A phenylalanine on one helix of this bacterial DUF721 domain-containing protein sits amid the binding site, with leucines and acidic residues beside it and a patch of strands nearby. The binder is a helical minibinder of 94 residues. Nothing here is assayed: both the structures and the verdicts come from computation.

Target: MKSKRKKTKGFDSLSDILPNVINTFRHSPDEKLLQVFEIWNQAVGESVSQNAQPSAFKGRLLLVEVNSSVWMHQLQFLKEDIIRKINETMEEEVVEDIKFKIGTP

Starting binder: SPEDRETAARLIRLAEIMLPLIEAVIAYLEANGDDVDEEFIEELRAEAAEIREIIEIARKNPDKNYLIRNINRIVASPAFRAMLRLIREVEKAQ

Modelled complex:
């Protein structure tokens, strides 16, 4: 008997709501997009992340909003590298392709 | 555009799953933290309140750029990142 302090004297030692909520979160169709938001800056670097942001998945197609045509042209050349970095960071083949779109906040 | 409205709708749903996750983590910390990180809990409460407001505004006027900006800001915050690390630790313990 150690590690964790004795649970509260209250109740609910028979059930724990956090694991159920985590499970619902992990099975949401939108959870993968949140993971991409989380790792985006790390995967693409500060310069890219200031000019391009993920916005949605259509299946395994990641939509990315880009703020200028110059960046859009450059990111087309980097597309395969970006896909690889995302999938490596997530340790899963989440992204099959990226579609870049000009976005205007 | 129809595509933009679909994107906004998905981002609203993302925010809607983030909220109960934060609330469950707060409850977990309050029940299990003898040396409680009250500052961490307060930061999570503030983010829950922000997400509620984002959802309310976005439901009234769905705007993908507003949602992208605000969700990205929250997900990048130190408190939200610490929460995600805690969730991963809870998952490993199971």
């Amino acid at each position: 008997m150690k590690s964790k302090r004795k649970k509260t004297k209250g109740f609910d030692s028979l059930s724990d709501i956090l694991p159920n909520v985590i499970n619902t979160f992990r099975h949401s169709p939108d959870e993968k997009l949140l993971q991409v938001f989380e790792i985006w800056n790390q995967a693409v670097g500060e310069s890219v992340s200031q000019n391009a942001q993920p916005s949605a998945f259509k299946g395994r197609l990641l939509l990315v909003e880009v703020n200028s045509s110059v960046w859009m042209h450059q990111l087309q050349f980097l597309k395969e590298d970006i896909i690889r970095k995302i999938n490596e960071t997530m340790e899963e083949e989440v992204v099959e392709d990226i579609k870049f779109k000009i976005g205007t906040p | 555009s129809p595509e933009d409205r679909e994107t906004a709708a998905r981002l609203i749903r993302l925010a809607e799953i983030m909220l109960p996750l934060i609330e469950a983590v707060i409850a977990y910390l309050e029940a299990n933290g003898d040396d409680v990180d009250e500052e961490f809990i307060e930061e999570l409460r503030a983010e829950a309140a922000e997400i509620r407001e984002i959802i309310e505004i976005a439901r009234k006027n769905p705007d993908k750029n507003y949602l992208i900006r605000n969700i990205n800001r929250i997900v990048a915050s130190p408190a939200f990142r610490a929460m995600l690390r805690l969730i991963r630790e809870v998952e490993k313990a199971q």

Each mutant is made from, and compared with, the best design so far. Mutated positions always belong to the binder, and the partners they contact belong to the target.

## Mutant 1

Serine in place of Leu14, glutamine in place of Met18, isoleucine in place of Asp34 and leucine in place of Val75 are predicted to be very damaging. No reliable complex emerges. Leu14, Met18 and Val75 all covered target Leu34, so polar replacements at 14 and 18 plausibly spoil a hydrophobic patch.

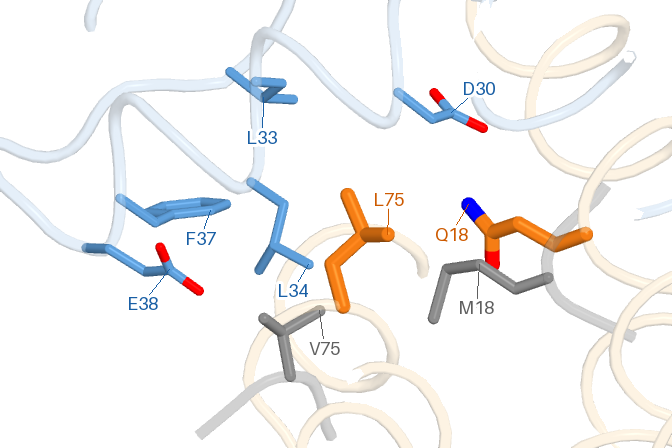
Leucine at 75 and glutamine at 18 near target Leu34, Phe37 and Glu38, with old side chains gray, new ones orange and target residues blue. These views use one predicted model apiece and draw its polar contacts as dashes; the text follows the consensus of the predictions, so the two can differ.

## Mutant 2

With leucine in place of Arg10, phenylalanine in place of Leu14, glutamate in place of Lys64 and leucine in place of Glu91, predicted binding is sharply reduced. The pose becomes uncertain. The original residues at 10, 64 and 91 formed salt bridges to target Asp30, Glu65 and Arg26, which their replacements cannot make.

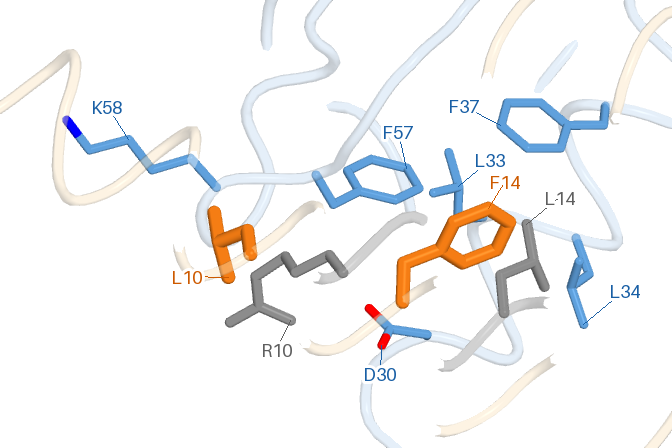
Phenylalanine at 14 and leucine at 10 near target Asp30, Leu33 and Phe37.

## Mutant 3

Aspartate in place of Ile17, lysine in place of Ala31, threonine in place of Val75 and valine in place of Ile87 are predicted to be tolerated, with little change. Asp17 hydrogen-bonds to target Ser28, Thr75 keeps only Leu34, and Val87 still touches Ile22. Gains and losses may cancel, and the starting design stays.

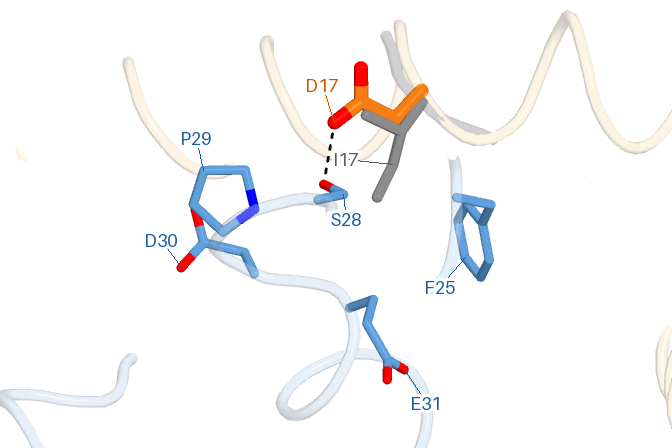
Aspartate at 17 beside target Phe25, Ser28 and Asp30.

## Mutant 4

Predicted binding falls steeply with tyrosine in place of Arg10 and glutamine in place of Ala31. Tyr10 trades the salt bridge to target Asp30 for packing against Asp30, Leu33 and Ala56, while Gln31 reaches target Leu14. These contacts do not readily explain the drop.

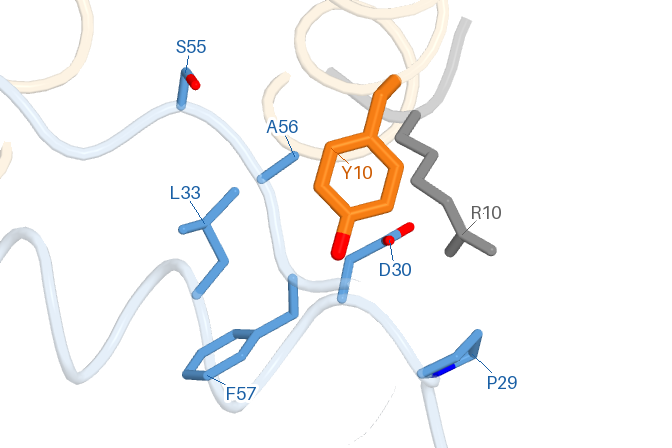
Tyrosine at 10 near target Asp30, Leu33 and Ala56.

## Mutant 5

Alanine in place of Asn65 and glutamine in place of Ala76 are predicted to be advantageous. Ala65 largely gives up contact with target Pro105, but Gln76 reaches far enough to hydrogen-bond to the backbone of target Phe37. That bond is a plausible source of the gain, though neither mutation is tested alone. Both carry forward.

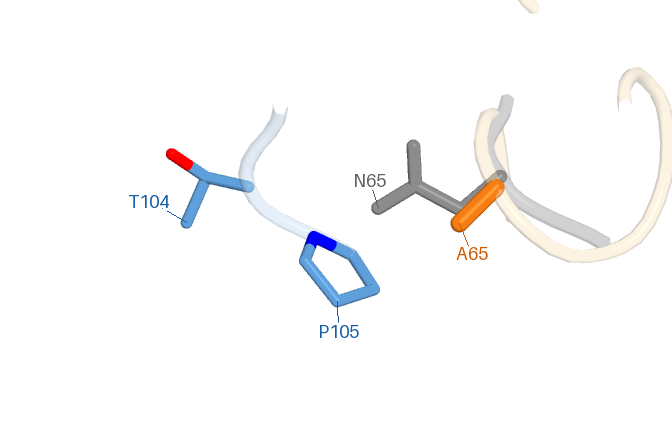
Alanine at 65 beside target Thr104 and Pro105.

## Mutant 6

Valine in place of Thr7, arginine in place of Ala24, leucine in place of Gln76 and lysine in place of Arg88 greatly reduce predicted binding. No dependable pose remains. Leucine cannot make Gln76's hydrogen bond, and arginine may be too bulky where Ala24 met target Val21.

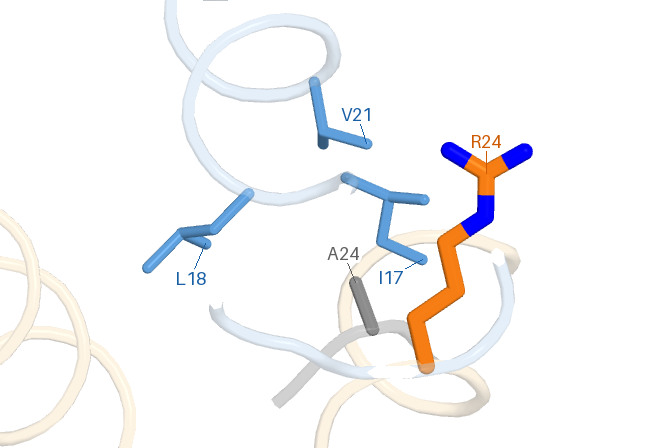
Arginine at 24 near target Leu18 and Val21.

## Mutant 7

Glycine in place of Asp63, asparagine in place of Gln76, glutamine in place of Arg81 and aspartate in place of Glu91 are predicted to be strongly damaging. The shorter residues at 76 and 81 lose their hydrogen bonds to the backbone of target Phe37 and Glu38, suggesting that reach matters. Asp91 still pairs with target Arg26 but leaves Ile22.

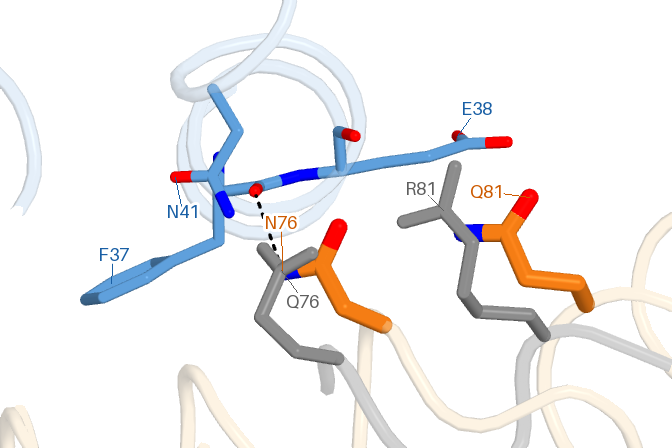
Asparagine at 76 and glutamine at 81 near target Phe37, Glu38 and Asn41.

## Mutant 8

Predicted binding is much reduced by valine in place of Ile68 and isoleucine in place of Gln94. Position 94 only grazes target Pro19 either way. Ile68 spanned target Gln53, Ser55 and Glu65, whereas Val68 touches Gln53 and Phe37, so the smaller side chain may cover the strands less well.

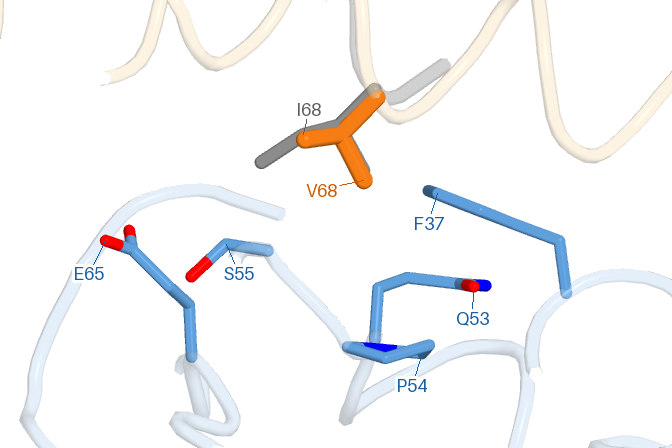
Valine at 68 near target Phe37, Gln53, Ser55 and Glu65.

## Mutant 9

Isoleucine in place of Thr7, glutamine in place of Arg10, serine in place of Ile17 and glutamine in place of Asn72 improve predicted binding. Ile7 extends the packing from target Ser55 to Ala56 and Leu63. Gln10 gives up the Asp30 salt bridge but lies against target Leu33 and Ala56 and hydrogen-bonds to the Phe57 backbone. Ser17 now supplies Asp30 with a hydrogen bond, while Gln72 keeps target Phe37 and Gln53.

The inference is that positions 10 and 17 complement each other, one engaging the strand and the other the acid. Credit belongs to the set, and all four mutations carry forward.

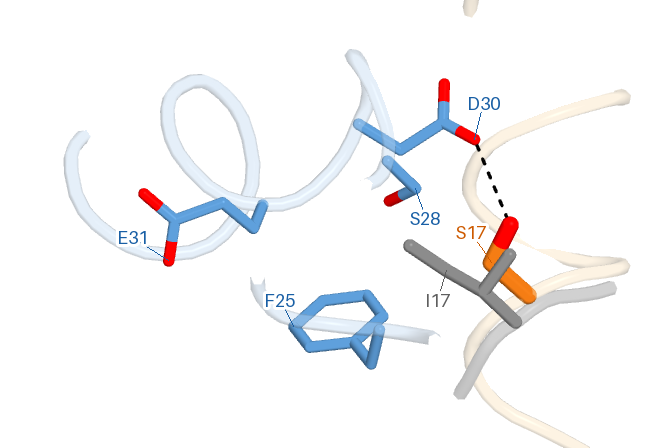
Serine at 17 beside target Phe25, Ser28 and Asp30.

## Mutant 10

Leucine in place of Ala24 and phenylalanine in place of Ala65 are predicted to be damaging. Leu24 finds no partners beyond target Leu18 and Val21. Phe65 adds packing around target Thr104 and Pro105, but binder Ser17 loses its hydrogen bond, so the extra bulk may disturb the fit.

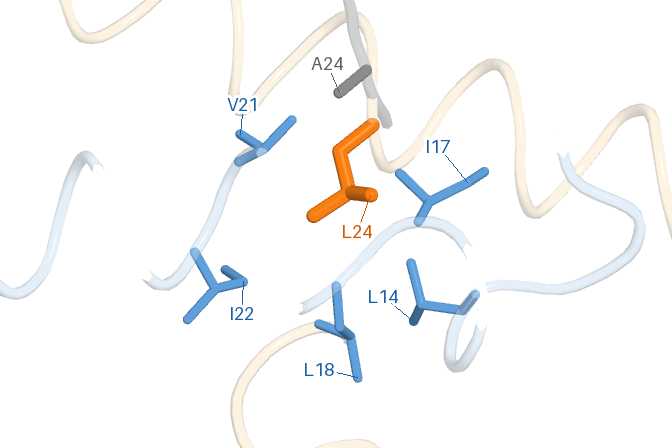
Leucine at 24 near target Leu18 and Val21.

## Mutant 11

With histidine in place of Gln10, leucine in place of Arg13, valine in place of Ala31 and valine in place of Ile68, predicted binding drops heavily. His10 makes no lasting contact, Val68 leaves target Glu65, and binder Ser17 loses its bond to Asp30. Val31's new contact with target Leu14 apparently cannot compensate.

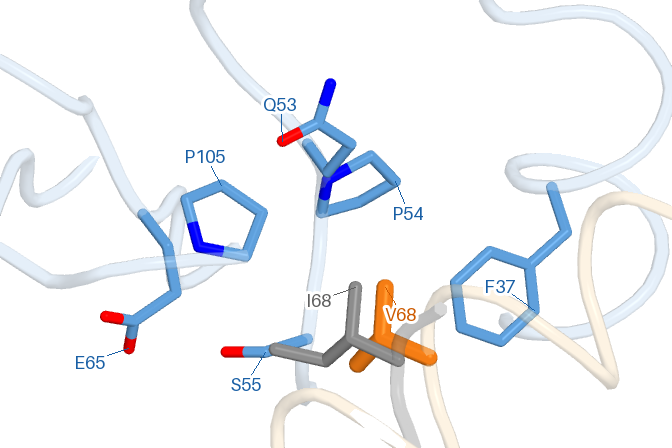
Valine at 68 among target Phe37, Gln53 and Ser55.

## Mutant 12

Phenylalanine in place of Gln10 and lysine in place of Arg13 are predicted to be highly damaging. Position 13 remains peripheral. Phe10 still packs against target Leu33 and Ala56 but cannot hydrogen-bond to Phe57, and binder Ser17's bond also goes. Packing alone seems insufficient here.

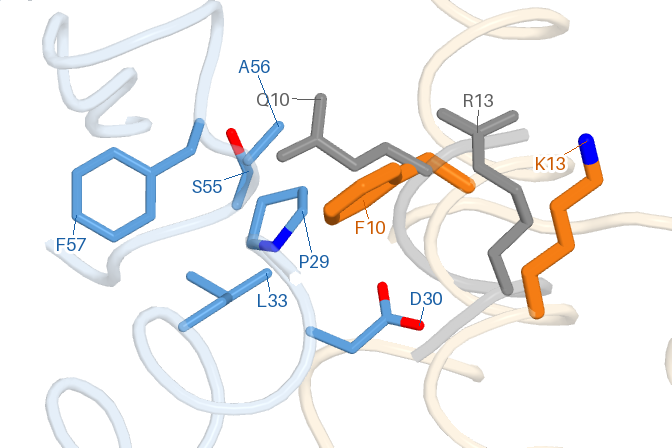
Phenylalanine at 10 and lysine at 13 near target Asp30, Leu33 and Phe57.

## Mutant 13

Methionine in place of Gln10 and valine in place of Leu21 cut predicted binding substantially. Val21 keeps target Phe25, but Met10 only brushes Ala56 and Phe57. Methionine resembles glutamine in size, which points toward the missing amide, although the mutation at 21 could contribute.

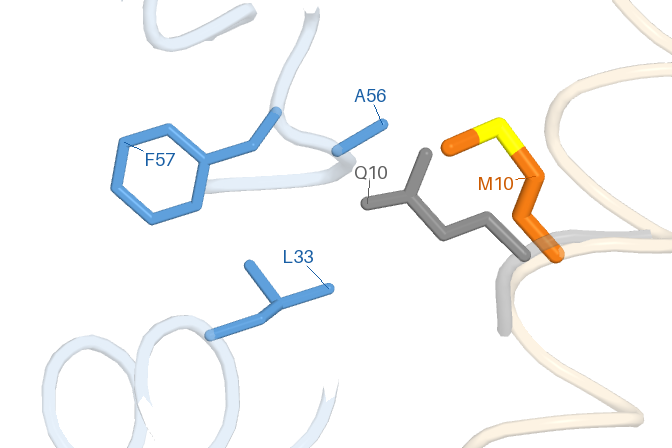
Methionine at 10 beside target Leu33, Ala56 and Phe57.

## Mutant 14

Predicted binding is far lower with glutamate in place of Asp4, lysine in place of Arg13, asparagine in place of Ser17 and leucine in place of Ala24. Glu4 loses the salt bridge to target Lys101. Asn17 keeps the Asp30 hydrogen bond but leaves Phe25, so that bond does not by itself preserve the fit.

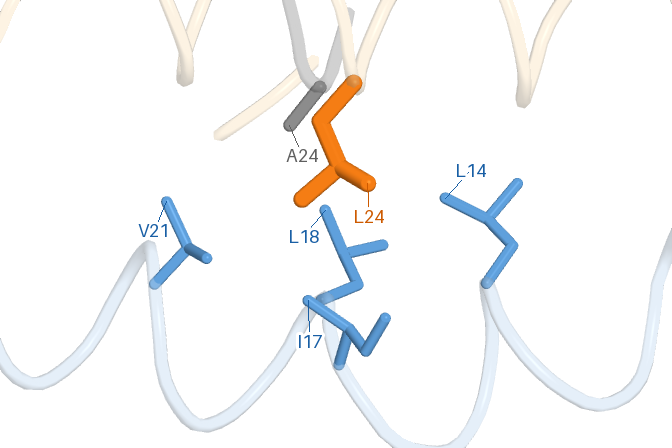
Leucine at 24 beside target Leu18 and Val21.

## Mutant 15

Valine in place of Leu14, aspartate in place of Pro20, glycine in place of Lys64 and isoleucine in place of Leu84 reduce predicted binding. Val14 no longer reaches target Phe37, and Gly64 forfeits the salt bridge to Glu65, either of which could matter. Contacts at 20 and 84 hardly change.

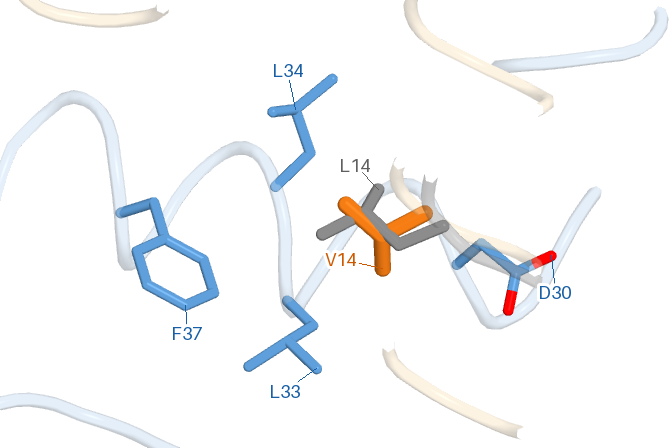
Valine at 14 near target Leu33, Leu34 and Phe37.

## Mutant 16

Asparagine in place of Leu11, proline in place of Ser17, arginine in place of Ala24 and arginine in place of Glu91 are predicted to be severely damaging. The model finds no trustworthy pose. Likely liabilities include a polar residue against target Phe37, a proline within a helix, and a positive charge facing target Arg26.

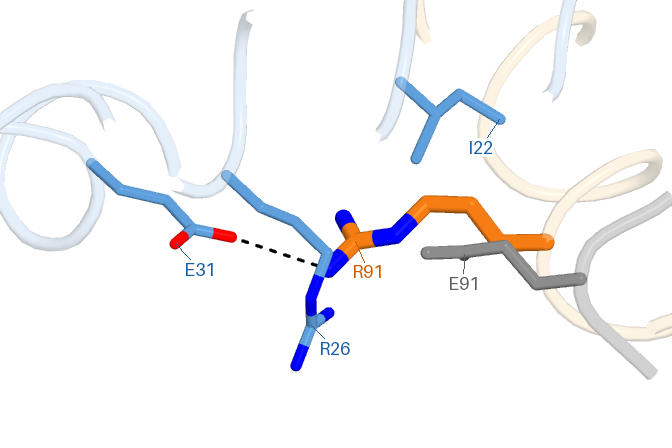
Arginine at 91 near target Ile22 and Arg26.

## Mutant 17

Predicted binding suffers greatly from arginine in place of Leu14, tryptophan in place of Ile71, serine in place of Gln72 and phenylalanine in place of Val90. The binder cannot be placed with confidence. Leu14, Ile71 and Gln72 all bordered target Phe37, where charge and altered size probably disrupt the packing.

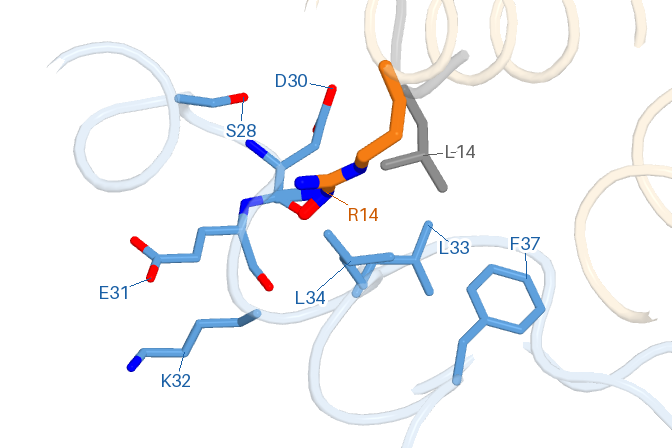
Arginine at 14 near target Leu33, Leu34 and Phe37.

## Mutant 18

Tyrosine in place of Ile7, arginine in place of Gln10, leucine in place of Ile71 and serine in place of Val75 markedly reduce predicted binding. Arg10 regains target Asp30 but loses the Phe57 bond. Tyr7 leaves target Ser55 and Leu63, Ser75 leaves Phe37, and binder Asp4 loses Lys101, suggesting a looser hold on the strands and helix alike.

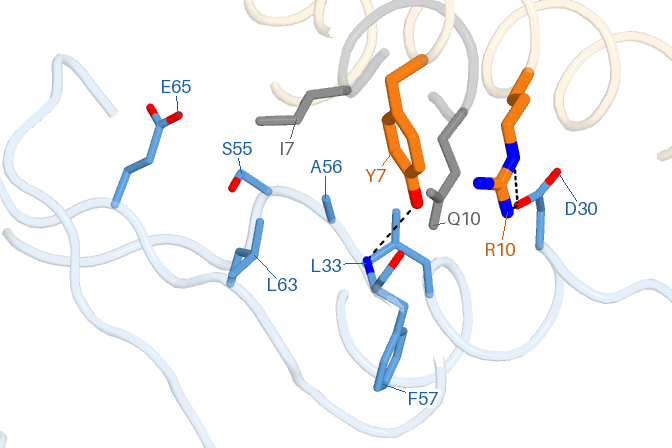
Tyrosine at 7 and arginine at 10 near target Asp30, Leu33, Ala56 and Phe57.

## Mutant 19

Arginine in place of Ala31, leucine in place of Gln72, glutamate in place of Gln76 and aspartate in place of Arg81 are predicted to be very damaging. Leu72 shifts to target Leu34, and positions 76 and 81 lose their backbone hydrogen bonds. Glu76 also sits near target Glu38, where repulsion is likely.

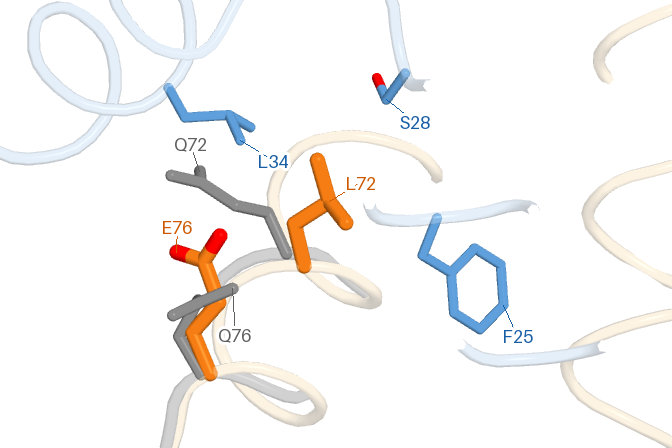
Leucine at 72 and glutamate at 76 with target Phe25, Ser28 and Leu34, the old binder overlaid on the new pose.

## What the target wants

The best design overall is mutant 9, which also carries the mutations of mutant 5. Its modelled interface is confident, and its predicted binding is much improved over the start.

Final binder: SPEDREIAAQLIRLAESMLPLIEAVIAYLEANGDDVDEEFIEELRAEAAEIREIIEIARKNPDKAYLIRNIQRIVQSPAFRAMLRLIREVEKAQ

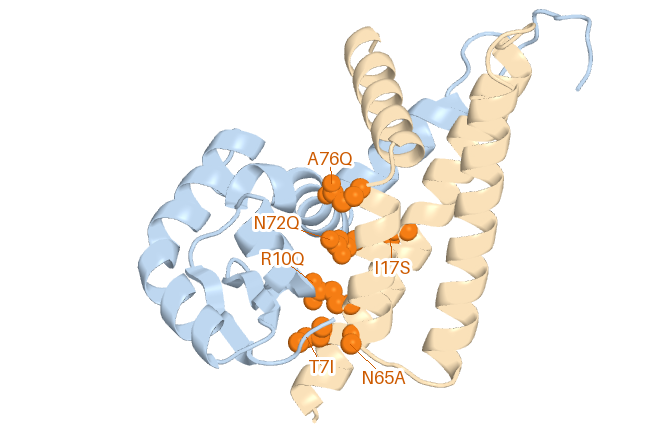
The final complex, with the target pale blue, the binder pale orange and side chains that differ from the start as orange spheres.

The predictions favor a hydrophobic center, with binder Leu11, Leu14, Met18, Ile71, Val75 and Phe80 covering target Leu33, Leu34 and Phe37. Isoleucines at binder positions 7 and 68 suit the strands, while binder Leu21, Ala24, Tyr28, Ile87 and Val90 cover the target helix bearing Leu18, Val21, Ile22 and Phe25.

Around this, they favor polar side chains of the right reach: binder Gln10 for the target Phe57 backbone, Ser17 for Asp30, and Gln76 and Arg81 for the backbone at Phe37 and Glu38. Charges pair up at the rim, with binder Glu3 and Asp4 meeting target Lys101, Lys64 meeting Glu65, Arg88 meeting Glu38 and Glu91 meeting Arg26.

Since every mutant combines mutations, single-position advice remains an inference. The predictions lean against replacing binder Leu14 or Gln10, enlarging Ala24, shortening Ile68 or Gln76, and placing like charges opposite target Glu38, Glu65 or Arg26.